# An antibody against the helical face of a SirA-like protein

The surface we are looking at belongs to a bacterial SirA-like protein domain-containing protein. It is mostly helical, with an adjoining loop, and combines a hydrophobic patch of proline, leucine, isoleucine and phenylalanine with charged neighbours, notably lysines and an arginine.

The target: MTQLTADVTLDCTGLACPLPILKLSKAIAGMQPGQIIELIGTDSGSKDDVPAFCQRTNNTLLASREEGGRFIFYVKKGL

The starting antibody Fv: VH: QVQLVQSGAEVKKPGASVKVSCKASGYTLNQLLTHWVRQAPGQGLEWMGYIYQYIYLDKYNEKFKGKATMTSDTSASTAYMELSSLRSDDTAVYYCARNLEDDLSLKYWGQGTTVTVSS VL: DIVMTQSPSTLSASVGDRVTITCKASQSISKRLAWYQQKPGKAPKLLISDASTLQSGVPSRFSGSGSGTEFTLTISSLQPDDFATYFCQQDYSNVLTFGQGTKLEIK

Co-folded model of the target and the binder:
């Protein structure tokens, strides 16, 4: 079975919202369309902010999971 | 060099509104939040909220919801804060500020805009 | 909201003195604390972020320490330029709050 493989990993552990979103926006700007970024954080506000970011910026939230106090998101850069 | 330049002092009557501008320059404009901070005469600093215009993200201090409206014009590199239904206790200096990349410590500050509300 | 309480409210000191200002948080904020200096008629100036990280251009006589609920700003040898009001600020929550300020006056 395939699992998602990120092209970029962005570690935002310890950062409160909205800092993970600011860093995500900056990182995605440097990516190519279709590439996938893995965002790792510890702020529960990201559970609302990441989907909102994707909706507003036309990027795709492929998956999310919660693991040991961490929130992990996989976002695909749109066109 | 990041610089924040605010609009000039305003004298208003109760019930009026005022819109303060904050023009930013520098290479980090689109990657940082614009915060607004109030300081009443002889008083401390009070955080009002922030806006990140590029993805329409905002957060207001609950105390200022309904009183303050934060907006931006990305093409002009300018943030705005409008105060409505002014009262004498809205008299204060209003600052815009921008945070550091890795935390919400406010590194860059405008010079402040004095709003005086008197009858 | 996380309440930040500074002490003392006013501090009188002489050039050359070592001064310490304390900031207490109403709950643990880890190391998520900043210190600002403000002179009359001027915007605040960020001195220290993340409890102890000295900002570029800030003299080394300034230092910060603490974690959890209690934090200190120390000026090791007070200079004339240091007479000002000092504020702490937390960014642990997404609602930023400042301490009420400490005015440092010349004795």
């Amino acid at each position: 079975m395939t699992q998602l493989t990120a092209d970029v990993t962005l570690d935002c552990t310890g950062l409160a919202c909205p800092l993970p979103i600011l860093k995500l926006s900056k990182a995605i700007a440097g990516m190519q369309p279709g590439q996938i970024i893995e965002l790792i954080g510890t702020d529960s506000g990201s559970k609302d902010d990441v989907p909102a970011f994707c909706q507003r910026t036309n990027n795709t939230l492929l998956a999310s999971r919660e693991e040991g106090g961490r929130f992990i998101f996989y976002v695909k850069k749109g066109l | 060099q990041v610089q924040l330049v605010q609009s000039g002092a305003e004298v208003k009557k109760p019930g009026a509104s005022v819109k303060v501008s904050c023009k930013a320059s520098g290479y980090t404009l689109n990657q940082l939040l614009t915060h607004w901070v109030r300081q009443a005469p002889g008083q401390g600093l009070e955080w009002m909220g922030y806006i990140y215009q590029y993805i329409y993200l905002d957060k207001y201090n609950e105390k200022f919801k309904g009183k303050a409206t934060m907006t931006s014009d990305t093409s002009a590199s300018t943030a705005y804060m409008e105060l409505s239904s002014l009262r004498s206790d809205d008299t204060a200096v209003y600052y815009c500020a921008r945070n550091l990349e890795d935390d919400l410590s406010l590194k860059y500050w405008g010079q402040g805009t004095t709003v005086t509300v008197s009858s | 909201d996380i309440v930040m309480t500074q002490s003392p409210s006013t501090l009188s000191a002489s050039v050359g003195d070592r001064v310490t200002i304390t900031c207490k948080a109403s709950q643990s904020i880890s190391k998520r604390l900043a210190w600002y200096q403000q002179k009359p008629g001027k915007a605040p100036k960020l001195l220290i972020s993340d409890a102890s990280t000295l900002q570029s251009g800030v003299p080394s006589r300034f230092s910060g320490s603490g974690s959890g609920t209690e934090f200190t700003l120390t000026i090791s040898s007070l200079q004339p330029d240091d007479f000002a009001t000092y504020f702490c600020q937390q960014d642990y929550s997404n609602v930023l709050t400042f301490g009420q300020g400490t005015k440092l006056e010349i004795k």

Every structure and outcome here was computed, so treat them as plausible estimates rather than measurements. Numbering is sequential along each chain. Each trial altered the best design so far, which I will call the template.

## The hydrophobic patch and its borders

Trial 1 made light-chain R32N/V95L, and the predicted interaction was preserved. The CDR-L1 arginine had hydrogen-bonded to the backbone of target G14, whereas asparagine found no lasting partner, and neither residue at light-chain 95 held a contact. That bond seemed dispensable, but a tie left the template unchanged.

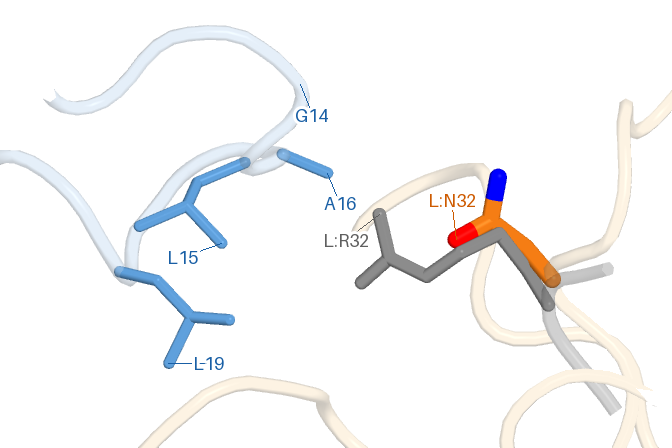
Light-chain R32N, with the old side chain gray, the new one orange, and target G14, L15, A16 and L19 blue. Dashes in these pictures mark polar contacts in a single prediction; the text counts only contacts that most of the models share.

In trial 2, heavy-chain I55D/E101Q sharply lowered predicted affinity against the template. The CDR-H2 isoleucine had rested against target F53 and T57, and the CDR-H3 glutamate had formed a salt bridge with target K26. The variant could not be placed reliably. Putting charge on a hydrophobic surface, losing the bridge, or both may explain it.

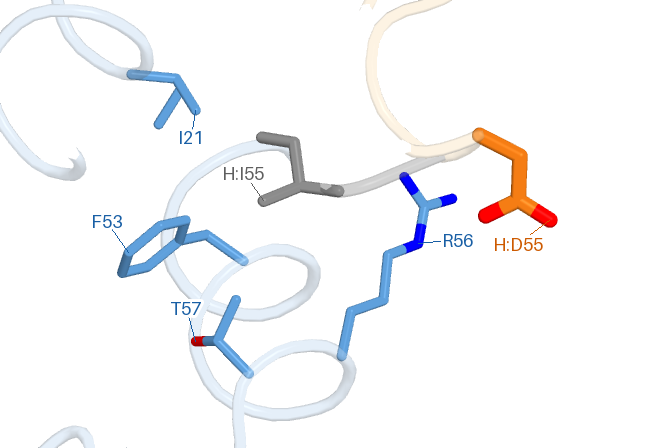
Heavy-chain I55D, laid onto the earlier pose, with target I21, F53, R56 and T57.

Trial 3, heavy-chain Y52M with light-chain N94L, likely made the binder neither tighter nor looser. Methionine kept the packing against target L22 without tyrosine's hydrogen bond to S25, and leucine still met target C17. Heavy-chain L33 also lost touch with target P18.

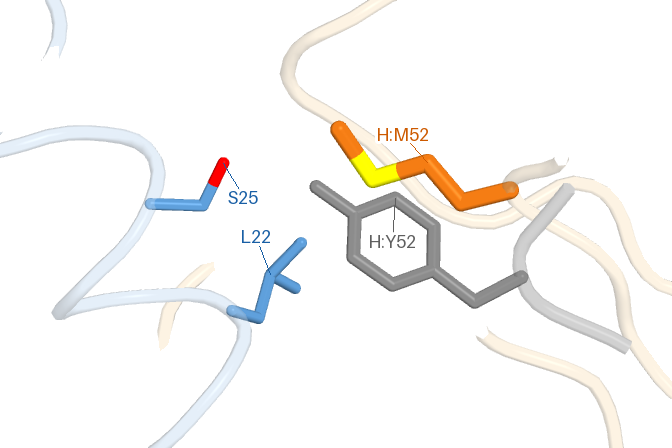
Heavy-chain Y52M with target L22 and S25.

Trial 4, heavy-chain I55M, appeared to have no effect on modelled binding. Methionine retained target F53 but traded T57 and a backbone hydrogen bond to R56 for I21 and A52, while heavy-chain L104 left target P18. This patch apparently accepted another flexible, nonpolar shape.

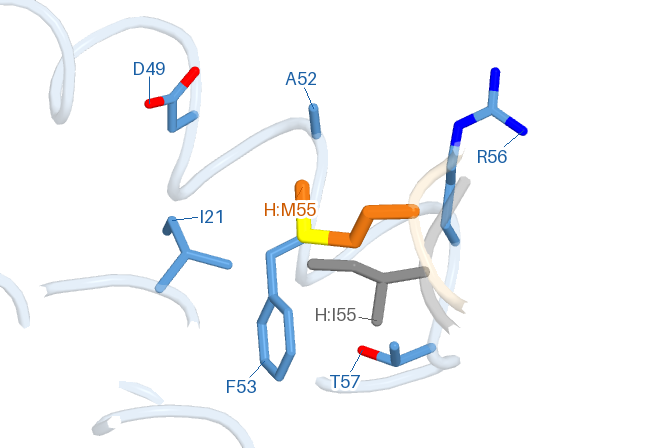
Heavy-chain I55M with target I21, D49, A52, F53, R56 and T57.

## CDR-H3 and the surrounding loops

In trial 5's heavy-chain D103P variant, the predicted interaction was greatly weakened. Aspartate had only grazed target L19, yet with proline no dependable pose emerged. So slight a contact explains little; proline may have distorted the CDR-H3 backbone.

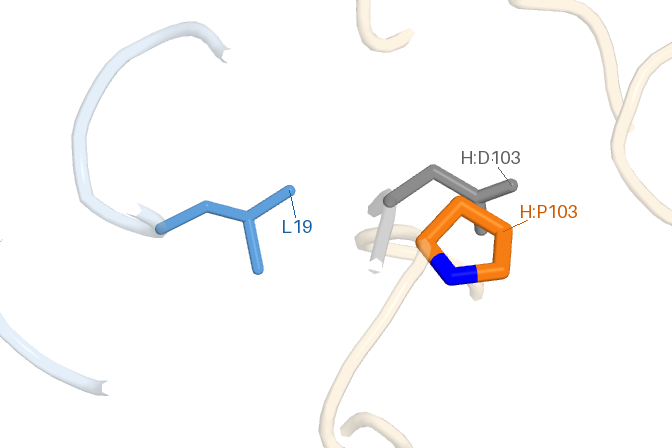
Heavy-chain D103P with target L19.

Trial 6, heavy-chain Y52F with light-chain D91K, kept computed affinity at the template's level. Phenylalanine lay against target L22 and S25, replacing a hydrogen bond with packing. The CDR-L3 aspartate had brushed target A16, and lysine made no stable contact. Elsewhere, heavy-chain D102 gained packing against target K23.

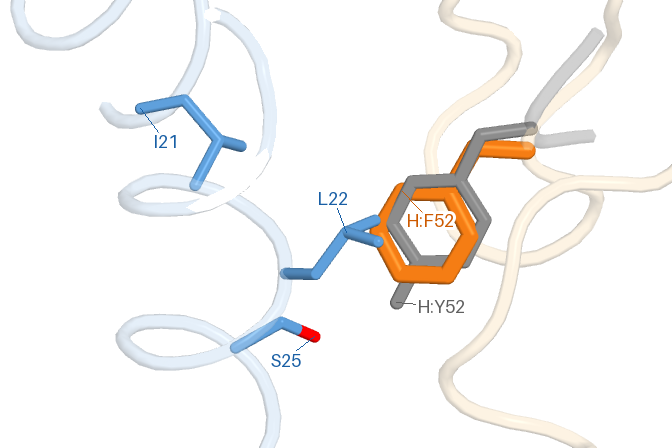
Heavy-chain Y52F with target I21, L22 and S25.

Heavy-chain D102N, in trial 7, was predicted to leave the binder about as tight as the template. The salt bridge to target K23 became a hydrogen bond, suggesting that a neutral polar partner could serve. Heavy-chain Y52 lost its bond to target S25, and light-chain N94 its packing against target C17.

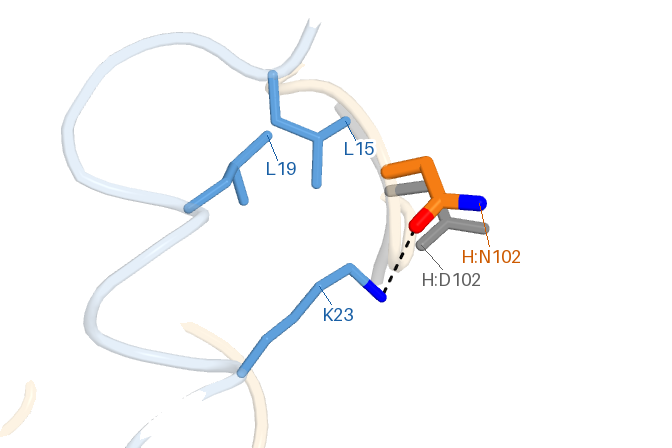
Heavy-chain D102N with target L15, L19 and K23.

Trial 8, heavy-chain D102G, appeared to impair modelled binding severely, leaving the pose uncertain. Unlike aspartate or asparagine, glycine offered target K23 no side chain to bond with, and it may also have loosened the loop.

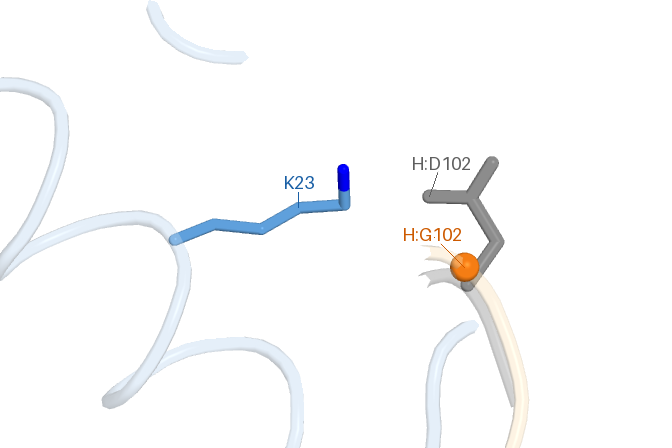
Heavy-chain D102G with target K23.

With light-chain R32F/N94Y in trial 9, the computed interaction was much weaker. The original residues had met the backbone of target G14 and lain against C17, respectively; the aromatic pair gave no trustworthy pose. Each position had tolerated a smaller replacement, so crowding at the target's loop is plausible, though either ring could be responsible.

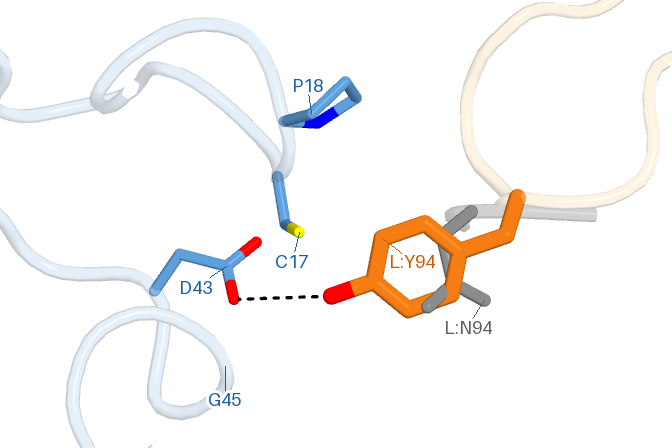
Light-chain N94Y with target C17, P18, D43 and G45.

In trial 10, heavy-chain D102V/D103I dropped predicted affinity far below the template's. No reliable complex remained to inspect. Valine could not replace aspartate's salt bridge to target K23, and adjacent branched side chains may have strained the loop near target L19.

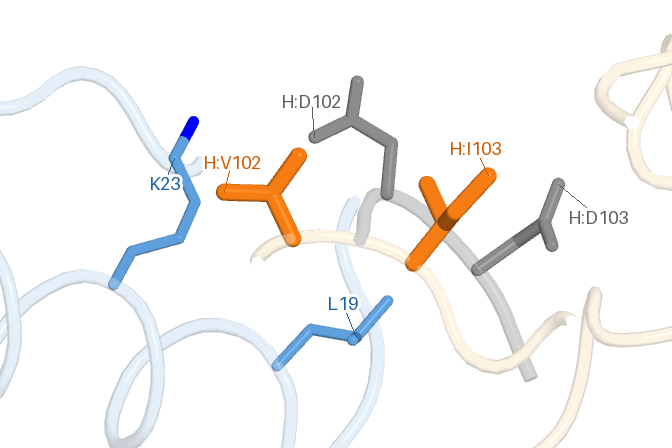
Heavy-chain D102V/D103I with target L19 and K23.

Trial 11, heavy-chain N99Q/D103S, was predicted to make a tighter binder, and it became the template. Glutamine skimmed target L19 and L22, and serine skimmed L19, just as their predecessors had. The contacts did not explain the gain, and neither change can be credited alone.

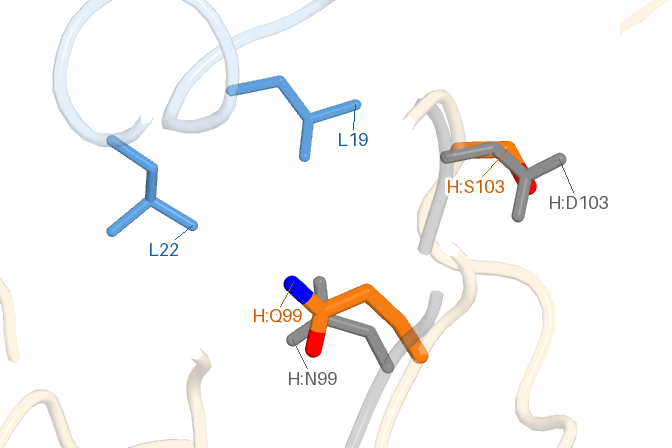
Heavy-chain N99Q/D103S with target L19 and L22.

## The CDR-H2 aromatics and the flank of CDR-H3

Trial 12, heavy-chain Y52F alone, appeared to leave modelled binding unchanged. In this template tyrosine simply leaned on target L22; phenylalanine did too, and added packing against S25. Again, the hydroxyl seemed unnecessary.

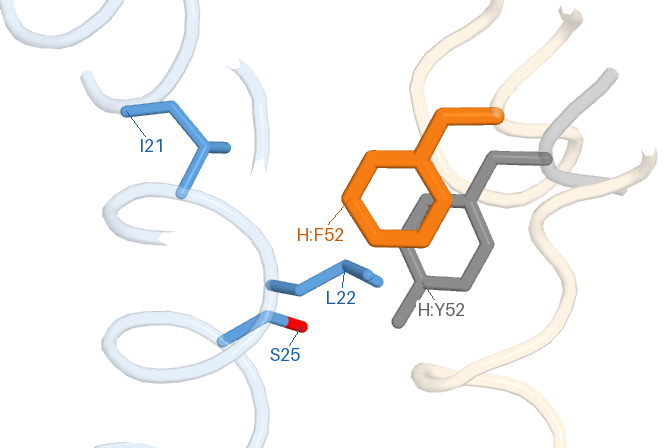
Heavy-chain Y52F with target I21, L22 and S25.

In trial 13's heavy-chain Y50L/I55W variant, the predicted interaction was badly weakened. Tyrosine had covered target P18 and isoleucine had met target F53, but their replacements yielded no convincing pose. Both were hydrophobic, so shape probably mattered: leucine may have fallen short of the proline, or tryptophan may have been too bulky.

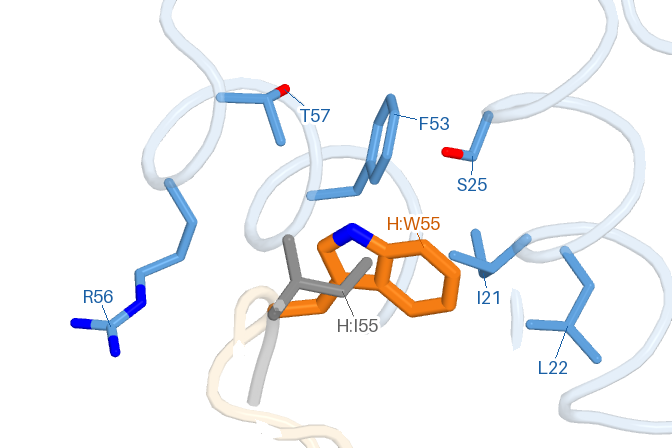
Heavy-chain I55W with target I21, L22, S25, F53, R56 and T57.

Trial 14, heavy-chain S105A, held expected affinity at baseline. Neither side chain at this CDR-H3 position engaged the target consistently, which fits the outcome, although light-chain N94 lost its packing against target C17.

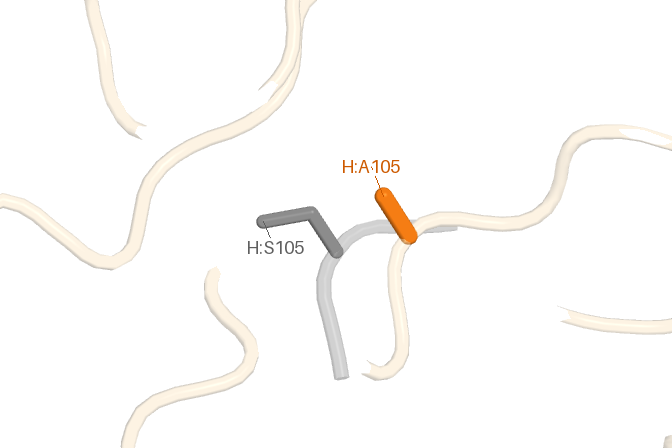
Heavy-chain S105A, with no target residue near enough to draw.

Heavy-chain Y56Q, in trial 15, gave a binder predicted to be tighter and was carried forward. Tyrosine had packed against target R56 and made a backbone hydrogen bond to it, while glutamine hardly reached it. Neighbouring heavy-chain I55 took over both interactions, and heavy-chain N30 gained a hydrogen bond to target S25, although heavy-chain L57 left target I21. Removing the ring may have let the loops settle more favorably.

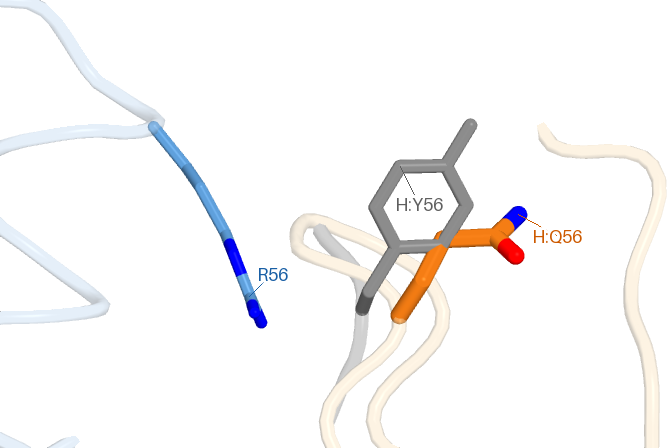
Heavy-chain Y56Q with target R56.

## The target's loop around A16

Trial 16, light-chain Y92L, appeared to improve modelled binding and joined the template. Both tyrosine and leucine at this CDR-L3 position merely grazed target A16, but heavy-chain Q99 now packed against target L19. The benefit may therefore have been indirect, through a small shift in fit.

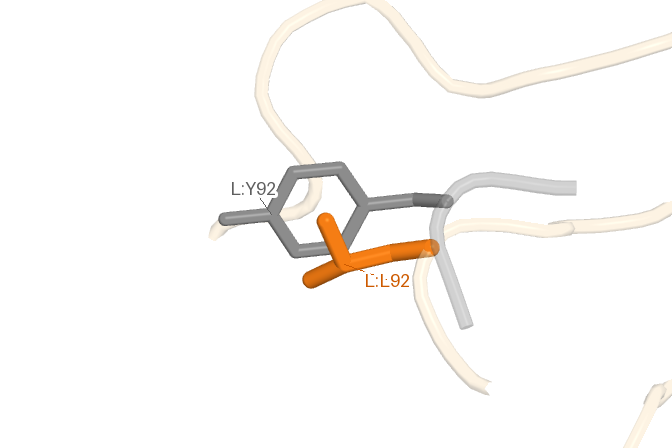
Light-chain Y92L, with no target residue near enough to draw.

In trial 17, with heavy-chain L104F and light-chain N94S, the predicted interaction was greatly weakened. Phenylalanine kept leucine's contacts with target A16 and L19 and added P18. Serine lost asparagine's hydrogen bond to the backbone of target C17, only brushing A16 and C17. The lost bond or an awkwardly large ring may have outweighed the extra packing.

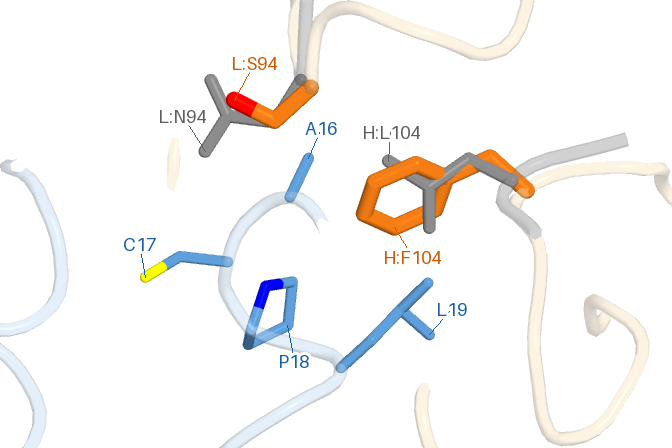
Heavy-chain L104F and light-chain N94S with target A16, C17, P18 and L19.

## The whole interface

The best design came from trial 16 and carried heavy-chain Y56Q/N99Q/D103S with light-chain Y92L. It was predicted to bind far better than the start, with moderate confidence in the modelled interface.

Its sequence: VH: QVQLVQSGAEVKKPGASVKVSCKASGYTLNQLLTHWVRQAPGQGLEWMGYIYQYIQLDKYNEKFKGKATMTSDTSASTAYMELSSLRSDDTAVYYCARQLEDSLSLKYWGQGTTVTVSS VL: DIVMTQSPSTLSASVGDRVTITCKASQSISKRLAWYQQKPGKAPKLLISDASTLQSGVPSRFSGSGSGTEFTLTISSLQPDDFATYFCQQDLSNVLTFGQGTKLEIK

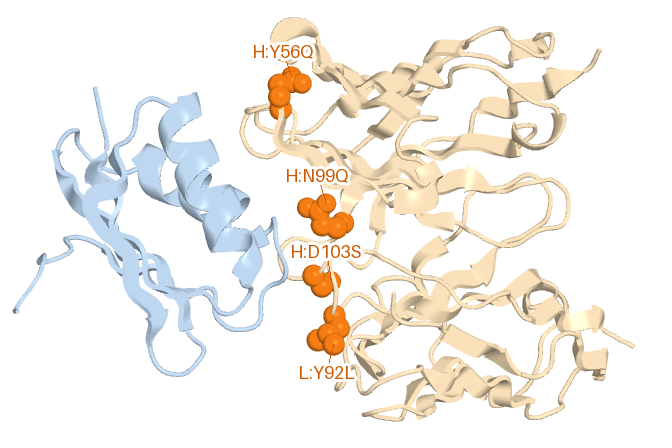
The final complex, with the target pale blue, the binder pale orange, and side chains that differ from the start as orange spheres.

So what did this target want? The predictions favored a well-fitted hydrophobic centre: heavy-chain L33 and Y50 on target P18, heavy-chain Y52 on target I21 and L22, heavy-chain I55 on target F53 and R56, and heavy-chain L104 on target A16 and L19. Heavy-chain 52 also accepted phenylalanine or methionine, and heavy-chain 55 accepted methionine.

Around that centre they favored polar partners: heavy-chain E101 for target K26, aspartate or asparagine at heavy-chain 102 for target K23, and heavy-chain N30 for target S25. Light-chain N94 bonded to the backbone of target C17, though leucine had been tolerated there earlier. The gains came from changes beside these main contacts, which kept their own side chains.

The predictions argued most directly against glycine at heavy-chain 102 and proline at heavy-chain 103. Paired changes, where blame is less certain, also warned against charge or great bulk at heavy-chain 55, losing the ring at heavy-chain 50, branched hydrophobic residues at heavy-chain 102 and 103, and new aromatic rings against the target's loop.